# Antibody edits against a Benedictvirus helix-turn-helix protein

The target is a helix-turn-helix DNA binding domain protein from an unclassified Benedictvirus, possibly just one domain of it. The site spans helices and adjoining loops, mixing charged, polar and hydrophobic side chains. The binder is an antibody Fv. Every structure and binding effect described here is predicted by computation, not measured.

Target: MDTSSTERTDRVVINLVVELDLEEYARGFGLVGARSARDDLKKIVLYTVQNELQRMGLQRCTIYRR

Starting design: VH: QVQLVQSGAEVKKPGSSVKVSCKASGGNYKRLIISWVRQAPGQGLEWMGWILLKGGITNYAQKFQGRVIITADESSNTAYMELNSLKSEDTAVYYCAKVRGPSPYDPDSDYTDALDIWGQGTMVTVSS VL: DIVLTQTPLSLPVSLGDQASISCRSSQSLVDSDGDTFLHWYLQKPGQSPKLLIYKVSNRESGVPDRFSGSGSGTDFTLKISRVEAEDLGVYFCSQADELLRFTFGAGTKLELK

Modelled complex:
Amino acid sequence: MDTSSTERTDRVVINLVVELDLEEYARGFGLVGARSARDDLKKIVLYTVQNELQRMGLQRCTIYRR
Amino acid sequence: QVQLVQSGAEVKKPGSSVKVSCKASGGNYKRLIISWVRQAPGQGLEWMGWILLKGGITNYAQKFQGRVIITADESSNTAYMELNSLKSEDTAVYYCAKVRGPSPYDPDSDYTDALDIWGQGTMVTVSS
Amino acid sequence: DIVLTQTPLSLPVSLGDQASISCRSSQSLVDSDGDTFLHWYLQKPGQSPKLLIYKVSNRESGVPDRFSGSGSGTDFTLKISRVEAEDLGVYFCSQADELLRFTFGAGTKLELK
């Protein structure tokens, strides 16, 4: 049962641009083509940030794309 | 092509810990993500967490945060799940499963994020 | 936290019947790229779950065409046009969010009357 609550949640919006060679990225991760590389990079960035927030002790913190 | 083989069944006492292994073979593993899912007798499936073997990035279900530790050995393509402070309600079959990514042979393939390959399961019994 | 509600929890059938299983999500499963990562698994007695349908309606390799998945947003359905003995077991719907956090429905046991 989730205690709906009085807990406060603020949103911090972060805008990022990554510049890289997507074909080189694809080769390094066993992917085919720039589209797969782009999708993979988006996933890895989310995973990495969420993992770091957890390591900092912010377990109720979550990240999502808008 | 990919196979996941888990370590054998374990009988544990309350308050102890268990560490289950999951070895992946038969594939090209540049981006291998292993998810852990358990199933208590007669019950449904419960996600515990996952690990991206390269780099050791993890994500844990909130219910298990603080009790589960998922690690990996990249050189052997083996993931490990350790569950601490065992209770009788932790009696379950523990599965590892691979997350499906795009095919390295099909430029039109896309992520499905489904658990496409499952290990055979490891029974962990917690009893006094 | 996304909750998947399966109905029915038990589905008794005769061989040759049509079967239909519902999975409803507490929130839309359409992600920021327009994808829906709703999957179906079959677990036969004594076995590991096996992927049956991925991303709503795509049959996994080797899955007979009598299985079909459909739905959008929050409402999803798995149908079996003619149940065979090898179809018996527990069916789970599942979702993965953009952080690859999984949740499962409680399961629907397809069993003989």
């Amino acid at each position: 049962m989730d205690t709906s609550s009085t807990e406060r949640t603020d949103r911090v919006v972060i805008n990022l641009v990554v510049e890289l060679d997507l074909e080189e990225y694809a080769r390094g991760f066993g992917l085919v083509g720039a589209r797969s590389a782009r999708d993979d990079l988006k996933k890895i960035v989310l995973y990495t940030v969420q993992n770091e927030l957890q390591r900092m002790g912010l377990q109720r913190c979550t990240i999502y794309r808008r | 092509q990919v196979q996941l083989v888990q370590s054998g069944a374990e009988v544990k006492k309350p308050g102890s810990s268990v560490k289950v292994s999951c070895k992946a073979s038969g594939g090209n593993y540049k981006r291998l993500i292993i998810s852990w899912v358990r199933q208590a007798p007669g019950q449904g499936l419960e996600w515990m967490g996952w690990i991206l073997l390269k780099g050791g990035i993890t994500n844990y279900a909130q219910k298990f945060q603080g009790r589960v530790i998922i690690t990996a050995d990249e050189s052997s393509n083996t993931a490990y799940m350790e569950l601490n402070s065992l209770k009788s309600e932790d009696t379950a079959v523990y599965y590892c499963a691979k997350v499906r990514g795009p095919s390295p042979y099909d430029p039109d393939s896309d992520y499905t994020d489904a658990l496409d390959i499952w290990g055979q399961g490891t029974m962990v019994t917690v009893s006094s | 936290d996304i909750v998947l509600t399966q109905t029915p929890l038990s589905l008794p059938v005769s061989l040759g019947d049509q079967a239909s299983i519902s999975c409803r999500s507490s929130q839309s499963l359409v992600d920021s790229d327009g994808d829906t990562f709703l999957h179906w698994y079959l677990q036969k007695p004594g076995q590991s779950p096996k992927l049956l349908i991925y991303k709503v309606s795509n049959r996994e390799s080797g899955v007979p065409d009598r299985f079909s998945g459909s739905g959008s947003g929050t409402d999803f359905t798995l149908k079996i046009s003619r149940v065979e003995a090898e179809d018996l077991g527990v069916y789970f719907c599942s979702q993965a969010d953009e952080l690859l956090r999984f949740t499962f429905g409680a399961g629907t046991k397809l069993e003989l009357k």

Binder residues are marked HC (heavy chain) or LC (light chain), and unmarked residues are the target's. Numbering is sequential along each chain.

## HC R31→S, S103→G and D110→T

HC R31 in CDR-H1 forms a salt bridge with D40. In CDR-H3, HC D110 forms another with R35, while HC S103 has no steady contact. Predicted binding is much weaker, and the starting design stays. No reliable pose emerges, plausibly because two charge pairs disappear together.

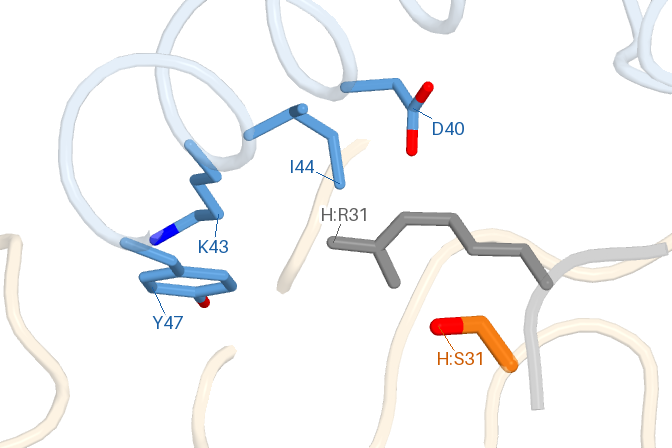
HC R31→S near D40, K43, I44 and Y47, with the old side chain gray, the new one orange and target residues blue. In every panel, a dashed line is a polar contact in that particular model; only those that persist from model to model count as bonds in the text.

## HC D106→E and LC S32→V

HC D106 in CDR-H3 has no stable contact, and LC S32 in CDR-L1 hydrogen-bonds to R65. The mutant scores above the starting design and becomes the best design so far. The valine rests against R65, and the glutamate grazes V32. The unedited HC D108 gains contact with G33 and hydrogen bonds to the backbone of V32 and A34, so a better-seated CDR-H3 may explain the gain.

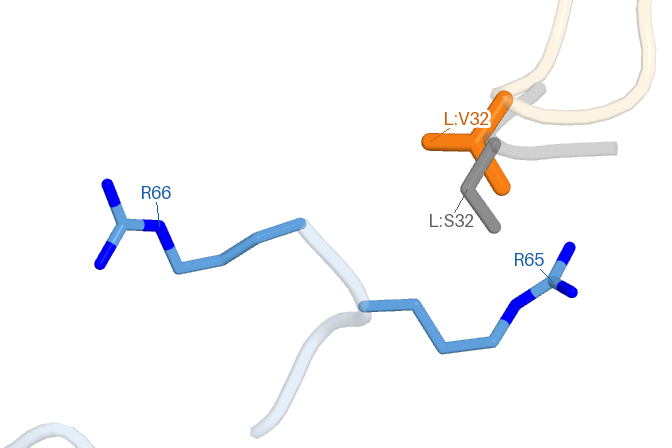
LC S32→V beside R65 and R66.

## HC T58→L, N59→L and Y111→F

In CDR-H2, HC T58 hydrogen-bonds to N51 through both backbone and side chain, and HC N59 brushes Q50 and Q54. HC Y111 in CDR-H3 lies against D39 and K43 and hydrogen-bonds to the backbone of S36 and D40. Computed binding goes up, and all three edits are carried forward. HC L58 keeps the backbone bond, HC L59 settles against Q50, and HC F111 covers D39, D40 and K43. Nonpolar packing appears to outweigh the lost hydrogen bonds.

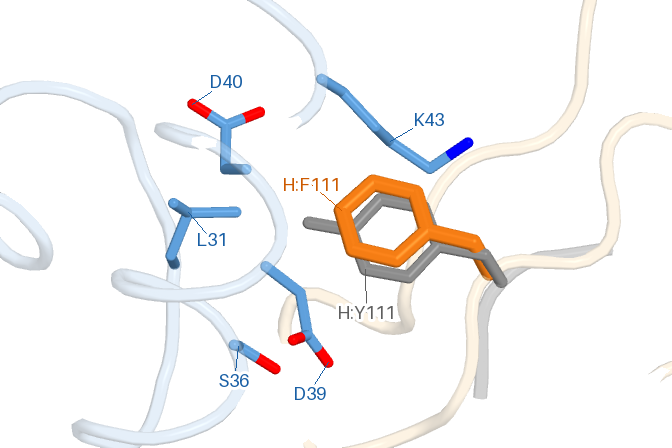
HC Y111→F among L31, S36, D39, D40 and K43.

## HC P107→V and A114→D

Within CDR-H3, HC P107 touches V32, and HC A114 has no steady contact. The mutant is expected to be a stronger binder and becomes the best design so far. The valine still meets V32, the aspartate makes no lasting contact, and HC P102 now reaches L31. A subtle change in loop shape could be responsible.

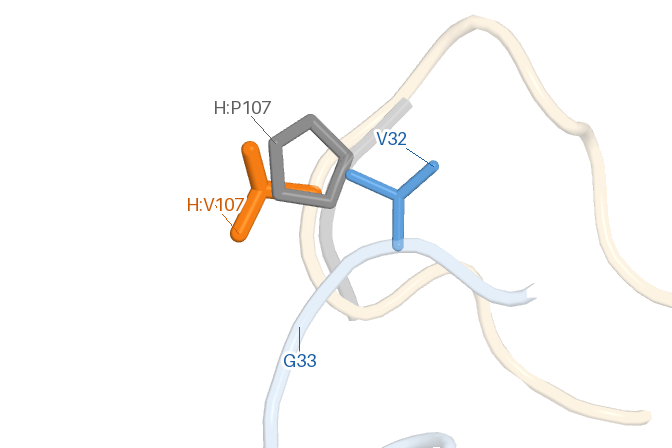
HC P107→V beside V32 and G33.

## LC D33→Q and L100→I

LC D33 in CDR-L1 forms a salt bridge with R65, and LC L100 in CDR-L3 leans on Y47. Predicted binding is about the same, so neither edit is kept. Isoleucine preserves the Y47 contact, while glutamine only skims R65. HC K30 and HC K54 gain hydrogen bonds to the target backbone, perhaps offsetting the lost bridge and HC R31's lost contacts with Y25 and I44.

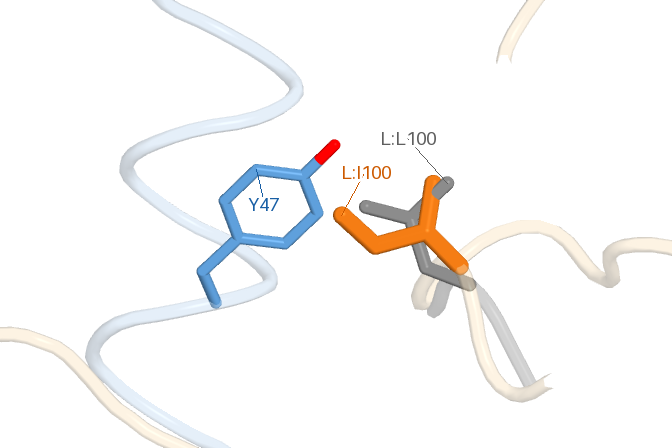
LC L100→I beside Y47.

## HC K30→T, HC R31→M and LC V32→E

HC K30 in CDR-H1 touches F29. HC R31 bridges to D40, hydrogen-bonds to Y25 and lies against F29 and I44, while LC V32 contacts R65 and R66. The mutant scores below the best design so far and is dropped. Threonine barely reaches F29 and G30, methionine keeps only I44, and glutamate keeps only R66. Losing the arginine's polar contacts is a likely contributor.

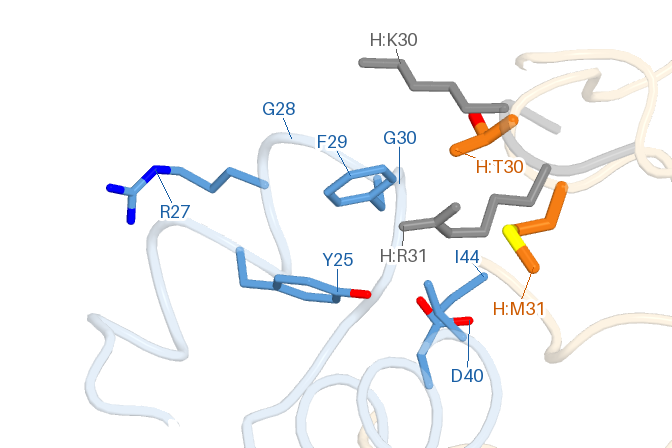
HC R31→M and K30→T near Y25, F29, D40 and I44.

## HC D108→P and F111→W

HC D108 in CDR-H3 hydrogen-bonds to the backbone of V32 and A34 through S36. HC F111 lies across S36, D39, D40 and K43. Computed binding goes down sharply, and the pair is discarded. Tryptophan retains D40 and K43, but proline makes no steady contact, and HC V107 and HC D110 lose their partners. Lacking both a carboxylate and a backbone NH, proline probably cannot hold this loop on the target.

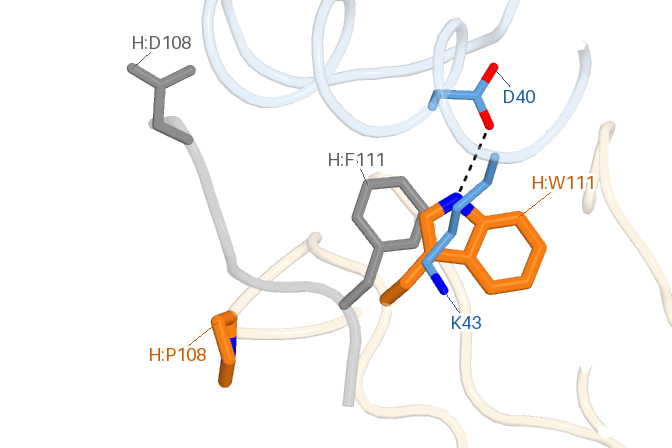
HC D108→P and F111→W with D40 and K43, the old binder laid onto the new pose.

## HC L59→R, HC D108→S and LC L100→P

HC L59 contacts Q50, HC D108 holds the V32–S36 stretch, and LC L100 touches Y47. This mutant is expected to be a far weaker binder and is set aside. No dependable pose is found. Serine may be too short to replace the aspartate's hydrogen bonds, and proline may distort CDR-L3.

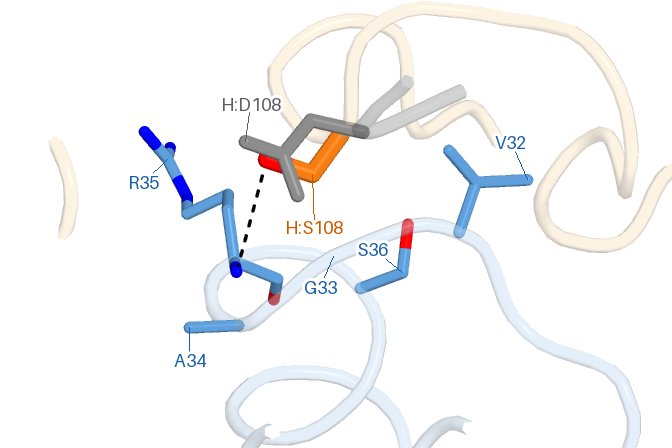
HC D108→S beside V32, G33, A34, R35 and S36.

## HC R31→F and LC L100→Y

HC R31 engages Y25, F29, D40 and I44, and LC L100 sits against Y47. The pair is predicted to weaken binding greatly and is not kept. The model cannot place the binder with confidence. Phenylalanine cannot pair with D40, and tyrosine may crowd Y47.

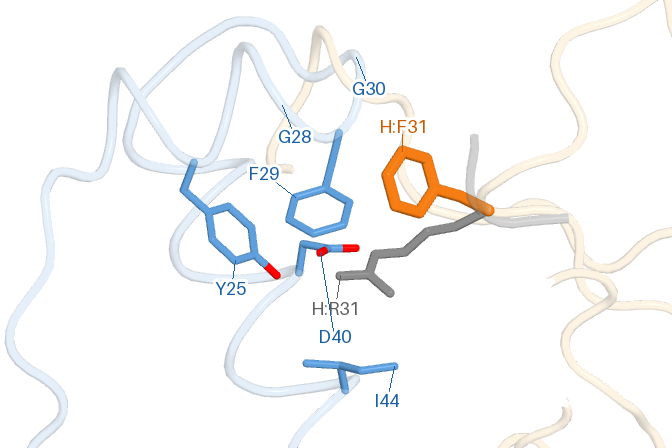
HC R31→F near Y25, F29, D40 and I44, with the mutant laid onto the earlier pose.

## HC F111→K and LC E98→Y

HC F111 covers the helix around D39 and D40. LC E98 in CDR-L3 touches L46 and Y64 and binds R65 through a salt bridge and a hydrogen bond to its backbone. The mutant scores far below the best design so far, which stands. Tyrosine contacts I63 and Y64 instead of R65, while lysine touches D39 but sits near the like-charged R65. HC D110 also loses R35. Poorer charge matching is the likely cause.

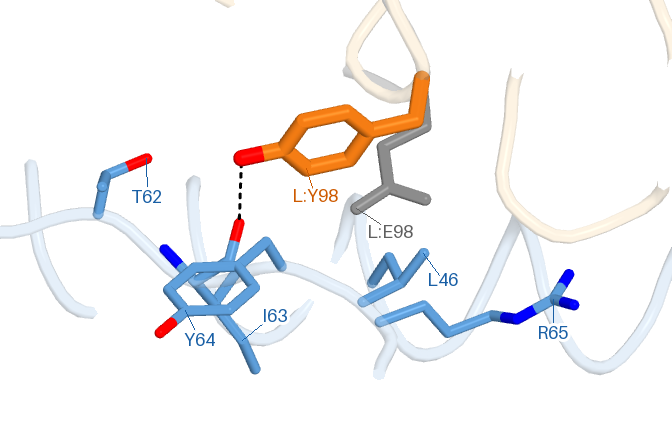
LC E98→Y among L46, T62, I63, Y64 and R65.

## HC L52→V and LC L99→Q

HC L52 in CDR-H2 grazes I44, and LC L99 in CDR-L3 nestles among L46, Y47, Q50 and I63. Predicted binding is weaker, so both leucines stay. Valine has no steady contact. Glutamine hydrogen-bonds to the I63 backbone but gives up L46 and Y47, and LC R101 loses its bond to T62. This largely hydrophobic patch seems to prefer a nonpolar partner.

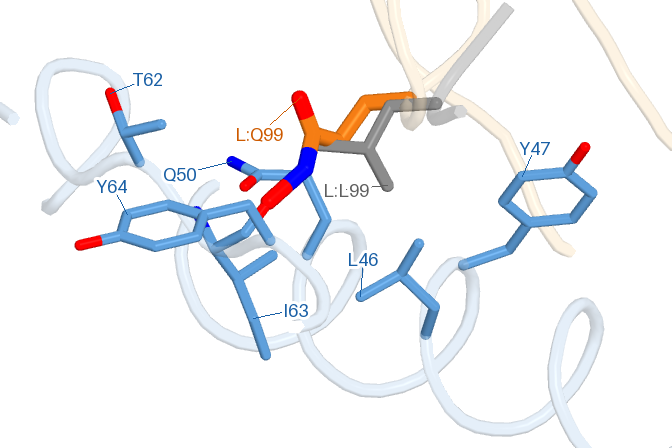
LC L99→Q among L46, Y47, Q50 and I63.

## HC R31→Y and D110→G

HC R31 and HC D110 form salt bridges with D40 and R35, respectively. Computed binding goes down, and the edits are dropped. Tyrosine touches F29 and L31 and hydrogen-bonds to D40, glycine has no stable contact, and CDR-H2 loses contacts with N51. A neutral hydrogen bond apparently cannot make up for the missing charge pairs.

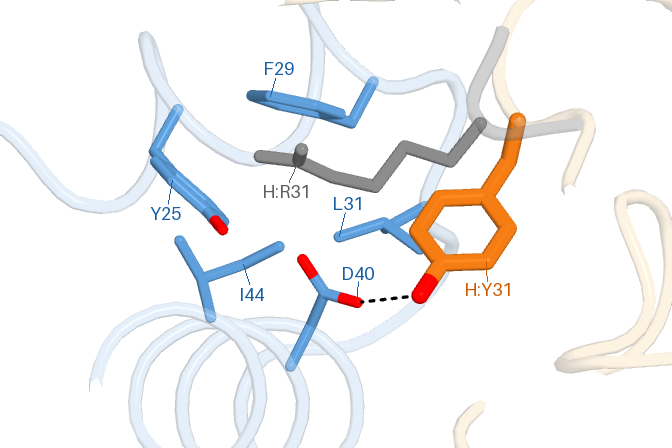
HC R31→Y among Y25, F29, L31, D40 and I44.

## HC F111→W and D113→Y

HC F111 spans S36, D39, D40 and K43, and HC D113 in CDR-H3 forms a salt bridge with K43. The mutant is expected to be a weaker binder and is not adopted. Both new rings touch only K43, and HC D110 ends up near the like-charged D39. The lost bridge and reduced packing may both contribute.

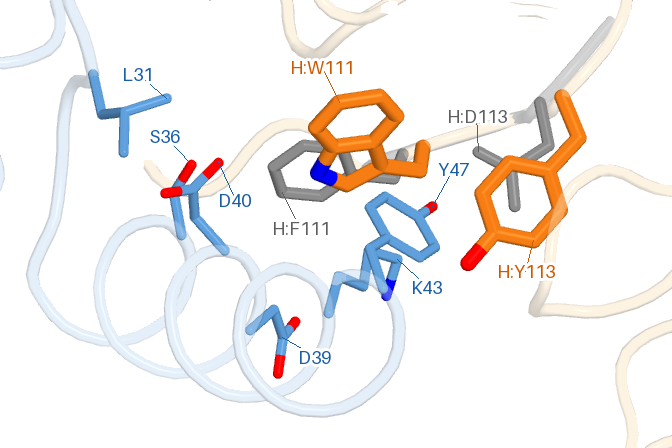
HC F111→W and D113→Y near S36, D39, D40, K43 and Y47.

## HC F111→W and LC L100→M

HC F111 lies along the S36–K43 helix, and LC L100 meets Y47. The mutant scores below the best design so far and is discarded. Methionine keeps the Y47 contact. Tryptophan touches K43 and hydrogen-bonds to D40 but loses S36 and D39, and HC D110 again approaches D39. The recurrence suggests that the larger ring fits poorly.

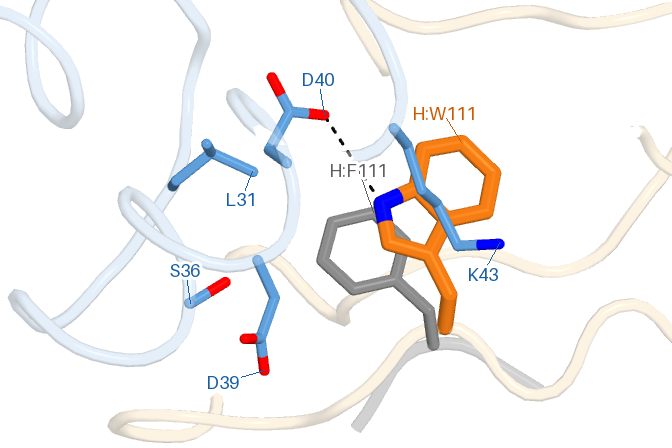
HC F111→W among L31, S36, D39, D40 and K43.

## HC L58→N and LC D31→L

The HC L58 backbone hydrogen-bonds to N51 and Q54, and LC D31 in CDR-L1 forms a salt bridge with R65. Computed binding is essentially unchanged, and the edits are not carried forward. Asparagine bonds to both N51 and Q54 through its side chain, while the new leucine makes no steady contact. The changes may cancel, or the other acids around R65 may suffice.

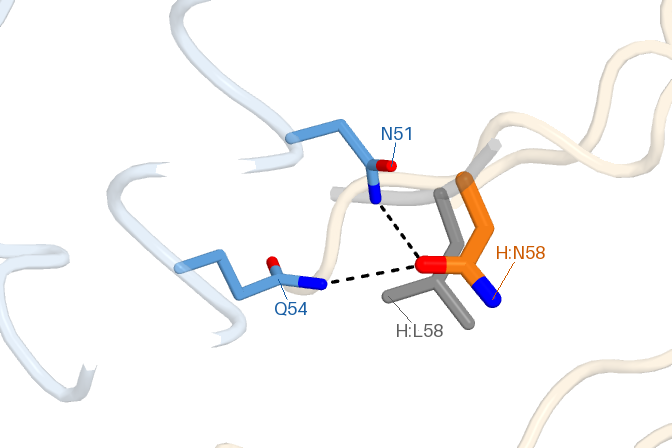
HC L58→N beside N51 and Q54.

## HC R31→F, HC L59→K and LC V32→I

HC R31 pairs with D40 and bonds to Y25, HC L59 touches Q50, and LC V32 rests against R65 and R66. The edits are predicted to weaken binding severely and are dropped. No trustworthy pose results, as in the earlier mutant with HC F31, which points to the missing arginine without isolating it.

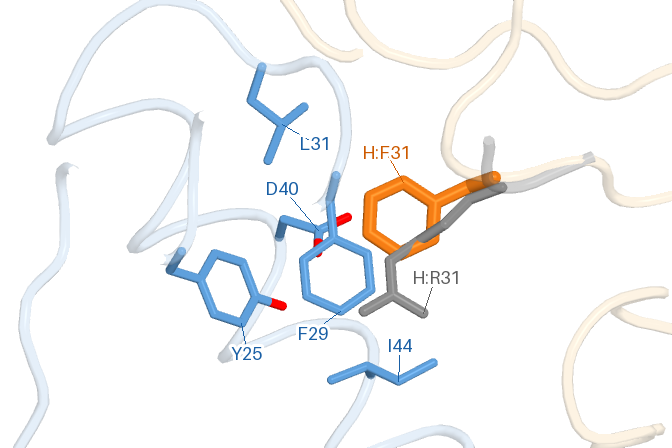
HC R31→F near Y25, F29, L31, D40 and I44, with the mutant laid onto the earlier pose.

## The resulting design

The overall best carries HC T58→L, N59→L, D106→E, P107→V, Y111→F and A114→D, plus LC S32→V. Its predicted binding is much stronger than the starting design's, and its interface is modelled with confidence.

Final design: VH: QVQLVQSGAEVKKPGSSVKVSCKASGGNYKRLIISWVRQAPGQGLEWMGWILLKGGILLYAQKFQGRVIITADESSNTAYMELNSLKSEDTAVYYCAKVRGPSPYEVDSDFTDDLDIWGQGTMVTVSS VL: DIVLTQTPLSLPVSLGDQASISCRSSQSLVDVDGDTFLHWYLQKPGQSPKLLIYKVSNRESGVPDRFSGSGSGTDFTLKISRVEAEDLGVYFCSQADELLRFTFGAGTKLELK

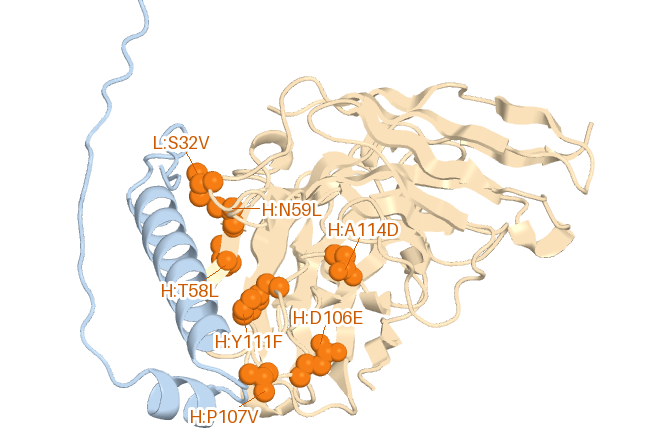
The final complex, with the target pale blue, the binder pale orange and side chains that differ from the start as orange spheres.

## What the target wants from a binder

Because edits came in groups, each position's role is an inference. The predictions favor complementary charges: arginine at HC 31 for D40, aspartates at HC 110 and HC 113 for R35 and K43, and glutamate at LC 98 for R65. Losing either LC D31 or LC D33 appears tolerable. Aspartate at HC 108 suits the exposed backbone from V32 to S36.

They also favor moderately sized nonpolar side chains: phenylalanine at HC 111, leucine at HC 59 against Q50, leucine at LC 99 against L46, Y47 and I63, and leucine or isoleucine at LC 100 against Y47. Valine suits HC 107 and LC 32.

The predictions argue against replacing HC R31 or HC D108, placing tryptophan or lysine at HC 111, adding positive charge at HC 59, or making LC 99 polar.